# Designing a minibinder for a four helix bundle protein

The target was a four helix bundle protein.

Target sequence: MMLQKFFLKDEIFGLVNQMRRCAVSVPSNIAEGCGRQTAKDTINFLHISRGSLYELETQCYLALDQKYIDENNFTIILNQIQISKKLLNGFINYYKKI

Starting minibinder: QEEEDYEFPKKAFKELYKVVFEIVILIAKIVLEVAGEEGEDGDGEEVIETILEMLEQVKELMKEMMEKAKKGFKKNYKKMKKKLKEKFQ

Modelled complex:
């Protein structure tokens, strides 16, 4: 019982830390890109941000599969991720026009 | 129209902030459920303090990122207007 709960606890914290890192990385790379001097540099950071958003989406599916979250919470977060995908693509298109 | 162009980055970061905060809250719920099942020996208090510190760190980081992005969007918009003026001289 103690050994099994120890492994489950470590697995939850590992996935949780990865999800937190990816979620923060999305706006962080947009902000970093906004400080760059060329549109090419900015777009590179926006692509990194987009990669983090897809990584976060995958981690949400893993959390559902492992039963760390229920379907209601999963649906809420997934909807926010879809909105963020649209906004991020808007950022990329905005910088392509500059 | 120009004021709306300045408002786009602000709205976008507000929505991304909501996603980050919702995920952090979801993470907090998961950790509290695990601690509640195992933390009769006081682990729950340490977990709660860790979660509160994490939420505060995320909140401060998002404030910094929003200010940086706002300044960058204004700077890039001014560059675009200057390029258009030079093109039509």
């Amino acid at each position: 019982m103690m050994l099994q709960k120890f492994f489950l606890k470590d697995e939850i914290f590992g996935l949780v830390n990865q999800m937190r890192r990816c979620a923060v990385s999305v706006p962080s790379n947009i902000a970093e890109g906004c400080g760059r001097q060329t549109a090419k540099d900015t777009i590179n950071f926006l692509h990194i941000s987009r990669g983090s958003l897809y990584e976060l989406e995958t981690q949400c599916y893993l959390a559902l599969d492992q039963k760390y979250i229920d379907e209601n919470n999963f649906t809420i977060i997934l909807n926010q991720i879809q909105i963020s995908k649209k906004l991020l693509n808007g950022f990329i298109n905005y910088y392509k026009k500059i | 129209q120009e004021e709306e162009d300045y408002e786009f980055p602000k709205k976008a970061f507000k929505e991304l902030y909501k996603v980050v905060f919702e995920i952090v809250i979801l993470i907090a719920k998961i950790v509290l459920e695990v601690a509640g099942e195992e933390g009769e020996d006081g682990d729950g208090e340490e977990v709660i303090e860790t979660i509160l510190e994490m939420l505060e760190q995320v909140k401060e980081l998002m404030k910094e990122m929003m200010e940086k992005a706002k300044k960058g969007f204004k700077k890039n918009y001014k560059k675009m207007k200057k390029k258009l003026k030079e093109k039509f001289q």

All structures and binding outcomes here are computed predictions, untested by experiment.

## Positions along both binder helices

The first trial paired I27L, in the binder's first helix, with F73L, in its second, and left predicted binding unchanged. Neither this variant nor the start could be placed reliably on the target, so the start remained the baseline.

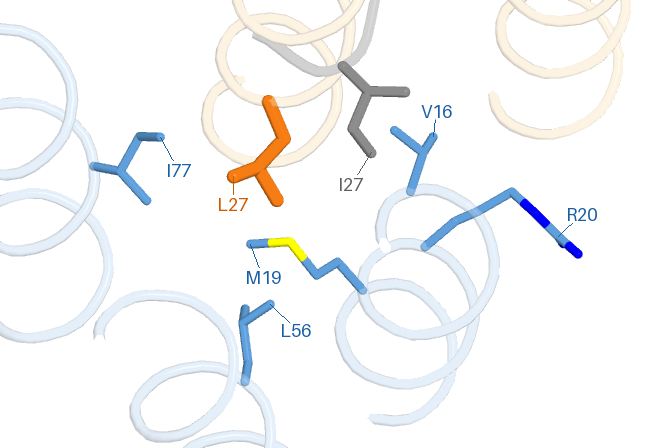
I27L near target Val16, Met19 and Arg20, with the old side chain gray, the new one orange and target residues blue. Here and below, any dashes link polar atoms that lie close in one sampled model; a bond that most other predictions lack is treated as absent in the text.

Together, F13L, V34E and M80H were predicted to boost binding greatly and became the baseline. A well-defined complex appeared: in the first helix, Leu13 lay against target Phe91 and Glu34 grazed target Lys9 and Ile12, while in the second, His80 met target Ile98. No single mutation could be credited.

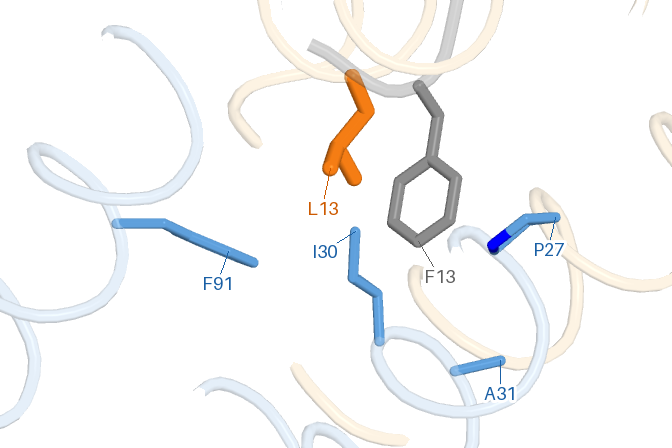
F13L with target Pro27, Ile30, Ala31 and Phe91.

I27F made little difference to predicted binding and was not kept. Ile27 had rested on target Val16 and Arg20, whereas the larger ring met target Met19 and Ile77. The binder shifted, gaining contacts with target Tyr94 and trading one hydrogen bond to target Gln80 for another, but losing one to target Ser84.

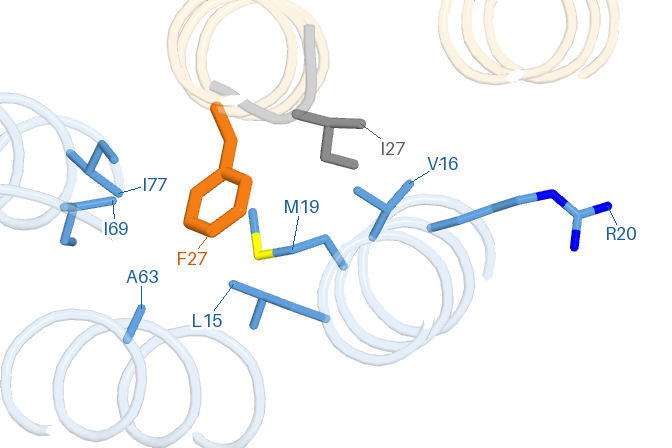
I27F with target Val16, Met19, Arg20 and Ile77.

The combination of E15Q, Y17N and A69V sharply diminished predicted binding, leaving no reliable pose. Glu15 had made a backbone hydrogen bond with target Gln80 and touched target Ile83 and Leu87. Tyr17 had covered target Pro27 and Ile30, and Ala69 had sat against target Ala31 and Cys34. Losing the aromatic ring or crowding the alanine's site could each have contributed.

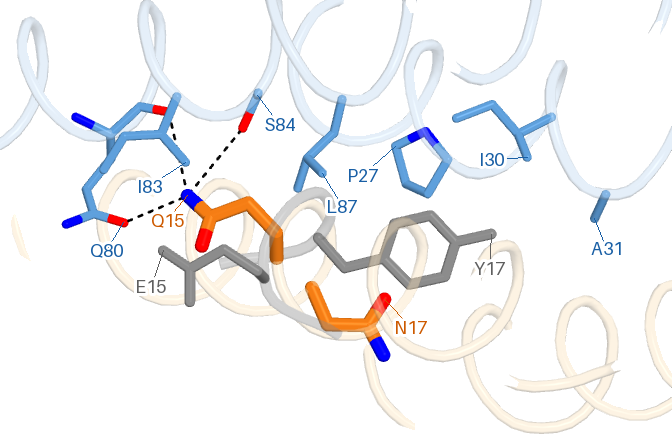
E15Q and Y17N with target Pro27, Ile30, Gln80, Ile83 and Leu87.

## Around the target's Arg36 loop and aromatic patch

N76H, in the second helix, was predicted to boost binding and joined the baseline. Asn76 had hydrogen-bonded to the backbone of target Cys34 and Arg36. Histidine kept the Arg36 bond, added one to target Tyr95, and nestled against target Cys34, Thr42 and Tyr95. The binder shifted much as it had with I27F, so the benefit probably came from a ring that could both pack and hydrogen-bond.

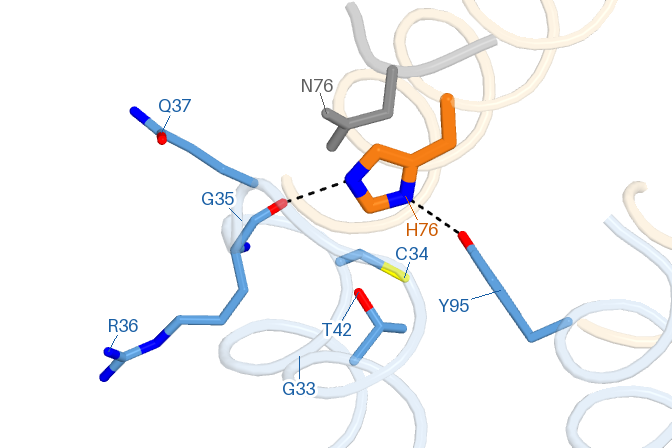
N76H with target Cys34, Arg36, Thr42 and Tyr95.

Pairing P9V with K68R diminished predicted binding severely, and the pose became uncertain. Pro9, early in the first helix, had lain against target Phe91 and Tyr94, and Lys68 against target Ala31. Proline's compact ring may have suited those aromatics, but either mutation could have been responsible.

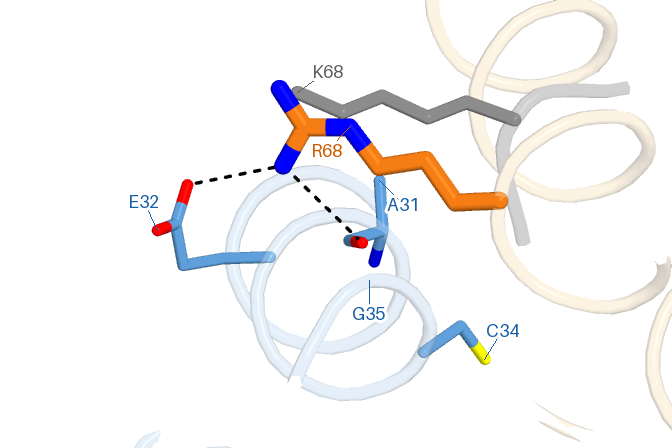
K68R with target Ala31, Glu32, Cys34 and Gly35.

K68F alone was predicted to diminish binding greatly. The ring retained lysine's contact with target Ala31 and reached target Gly35, but binder Leu13 parted from target Phe91. A rigid, bulky group here may have disturbed packing across the interface.

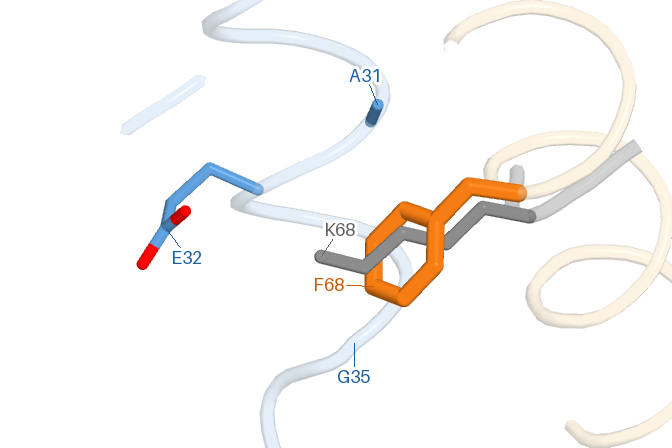
K68F with target Ala31, Glu32 and Gly35.

## The middle of the first helix

Predicted binding held steady with V20L, and valine stayed. Val20 had touched target Ala23 and Val26, while leucine touched target Val26 and Pro27, apparently an even exchange of nonpolar contacts.

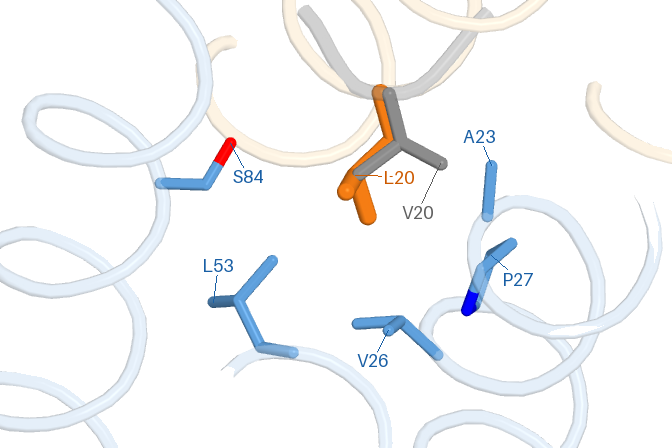
V20L with target Ala23, Val26 and Pro27.

I27L, now on its own, boosted predicted binding and was carried forward. Leucine preserved isoleucine's contacts with target Val16 and Met19 and added target Arg20, while binder Asp5 gained a backbone hydrogen bond with target Tyr94. Leucine's shape seemed to suit this site, something the first trial, with its extra mutation and uncertain pose, could not reveal.

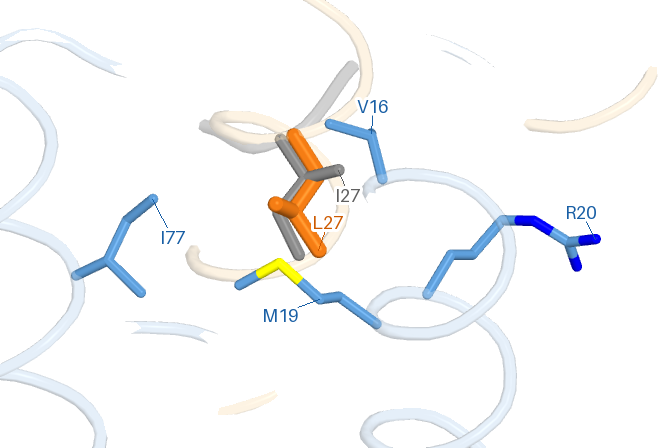
I27L with target Val16, Met19, Arg20 and Ile77.

Combining D5N, V20I and I23Q was predicted to diminish binding markedly. Position 5 lost its bond with target Tyr94, although Ile20 added target Val26 to valine's contacts at that stage, target Ala23 and Pro27. Ile23 had fitted against target Leu56, Gln80 and Ile81, which glutamine only brushed. A polar amide in this largely hydrophobic site was a plausible cause, though it was not tested alone.

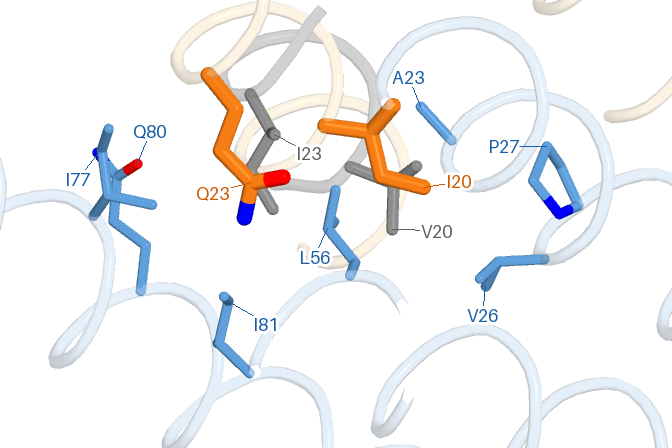
I23Q and V20I with target Ala23, Val26, Pro27, Leu56, Gln80 and Ile81.

## The ends of the interface

With H80L, predicted binding was greatly diminished and no dependable pose remained. His80 had rested on Ile98, the target's terminal residue. Leucine would ordinarily suit such a partner, so that contact did not explain the result. Histidine's polarity or flat shape may have mattered at this edge.

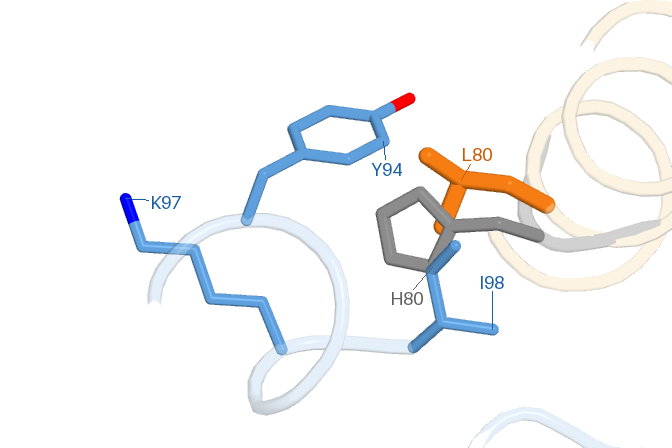
H80L with target Tyr94, Lys97 and Ile98.

E34Q, at the opposite end, neither boosted nor diminished predicted binding and was set aside. Both side chains only skimmed target Ile12, suggesting that the negative charge contributed little.

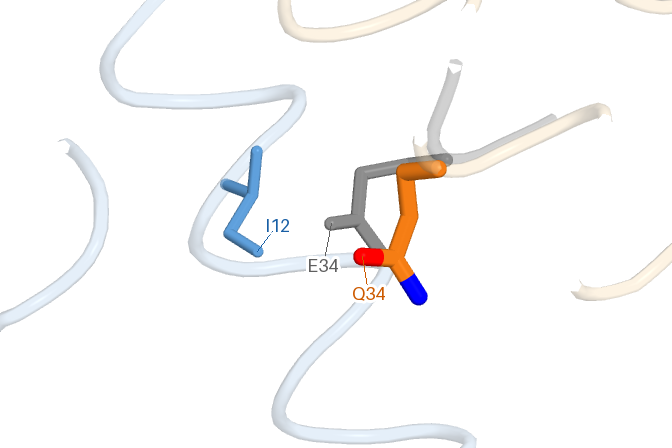
E34Q with target Ile12.

## The face around target Pro27 and Phe91

L16M was predicted to diminish binding substantially. Leu16 had sat among target Ile30, Ser84, Leu87 and Leu88, and methionine swapped the Leu87 contact for target Val26. Despite gains elsewhere, binder Asp5 and Pro9 lost target Tyr94, and Leu13 lost target Phe91. The unbranched, flexible chain probably seated this end of the helix differently.

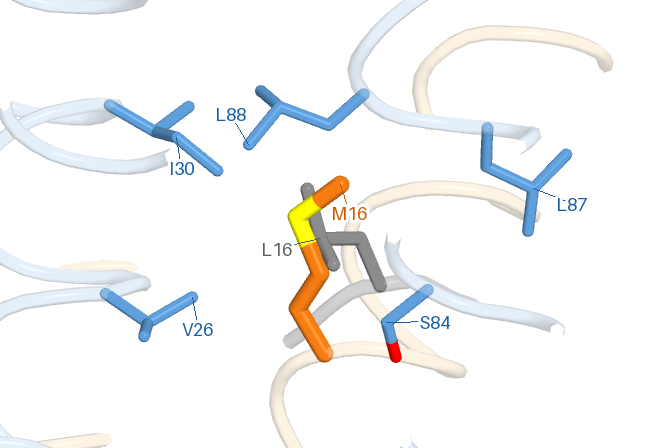
L16M with target Val26, Ile30, Ser84, Leu87 and Leu88.

F73W also greatly diminished predicted binding. Phe73 had contacted target Phe91, Tyr94 and Tyr95, but tryptophan held only the tyrosines. Nearby, binder Ala69 lost target Ala31 and His76 lost its packing against target Cys34, as if the larger ring had nudged the second helix away.

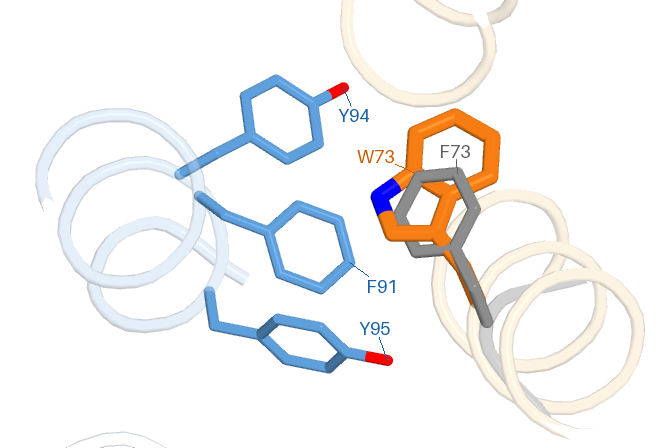
F73W with target Phe91, Tyr94 and Tyr95.

Introducing P9G, L13E and F73V together steeply diminished predicted binding and left the binder's placement unresolved. All three original residues had touched target Phe91, with Pro9 and Phe73 also reaching target Tyr94. Glycine and valine offered less surface, and glutamate brought charge to an aromatic patch, but their effects could not be separated.

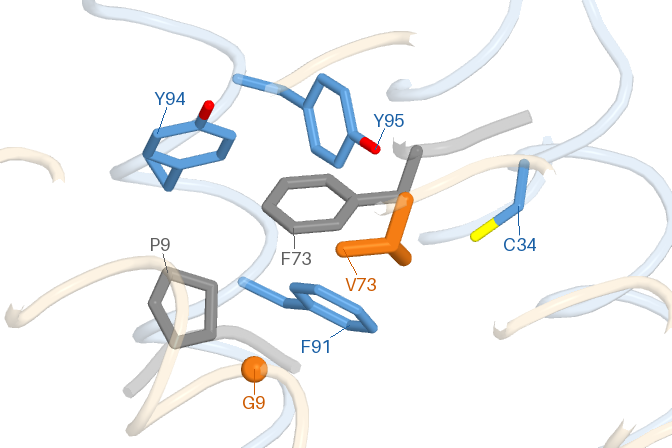
F73V and P9G with target Cys34, Phe91, Tyr94 and Tyr95.

V20T was predicted to diminish binding strongly. Threonine kept valine's contacts with target Ala23 and Pro27, yet binder Tyr17 lost target Ile30 and Ile23 lost target Ile81. Since leucine had been tolerated and threonine is about valine's size, the likely problem was a hydroxyl in nonpolar surroundings.

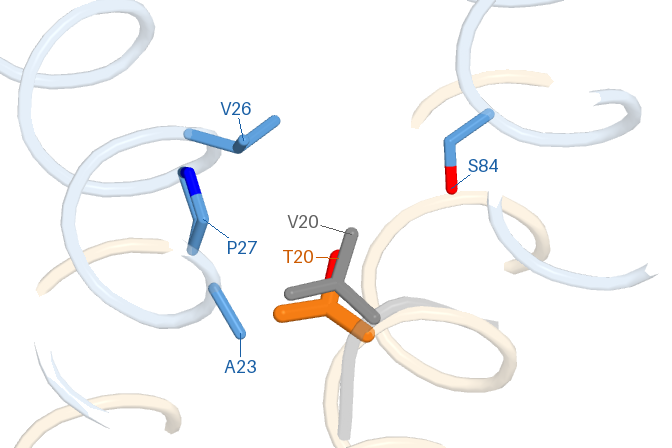
V20T with target Ala23, Val26, Pro27 and Ser84.

A12I with Y17F boosted predicted binding, and both entered the baseline. Ala12 had scarcely reached target Leu87, whereas isoleucine pressed against target Leu87 and Phe91. Phe17 still covered target Pro27 and Ile30, giving up tyrosine's hydrogen bond to the Pro27 backbone. Binder His76 also gained a hydrogen bond to the backbone of target Gln37. Fuller hydrophobic packing may explain the gain, though neither mutation was isolated.

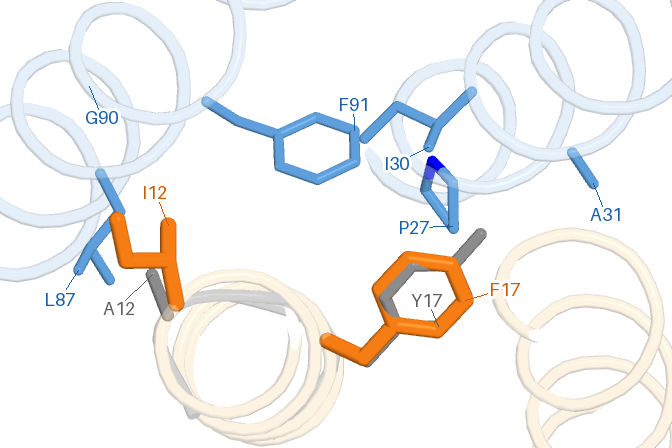
Y17F and A12I with target Pro27, Ile30, Leu87 and Phe91.

## The whole interface

The best design carried A12I, F13L, Y17F, I27L, V34E, N76H and M80H. It had a confidently modelled interface and was predicted to bind far better than the start.

Final sequence: QEEEDYEFPKKILKELFKVVFEIVILLAKIVLEEAGEEGEDGDGEEVIETILEMLEQVKELMKEMMEKAKKGFKKHYKKHKKKLKEKFQ

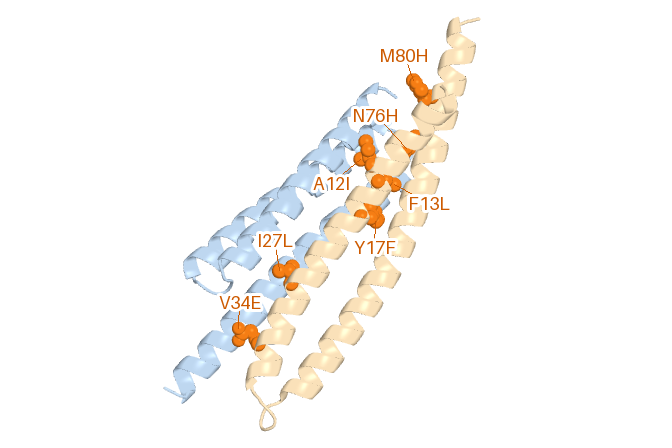
The final complex, with the target pale blue, the binder pale orange and side chains that differ from the start as orange spheres.

The predictions favored a continuous nonpolar stripe along the binder's first helix. Pro9, Ile12 and Leu13 gathered around target Phe91, Leu16 fitted between target Ile30, Leu87 and Leu88, and Phe17 covered target Pro27. Further along, valine or leucine suited position 20, Ile23 met target Leu56 and Ile81, and leucine was preferred at position 27, against target Val16, Met19 and Arg20. Polar contacts flanked the stripe, with binder Glu22 hydrogen-bonding to target Gln80 and binder Glu38 forming a salt bridge with target Lys9.

On the second helix, the predictions favored Lys68 beside target Ala31, Phe73 against target Tyr94 and Tyr95, His76 linking the target's Arg36 loop to Tyr95, and His80 at target Ile98. They disfavored a polar group at binder position 20, methionine at 16, leucine at 80, and extra aromatic bulk at 68 or 73. Overall, the modelled target preferred closely fitted hydrophobic side chains in the center and hydrogen-bonding groups at the rim.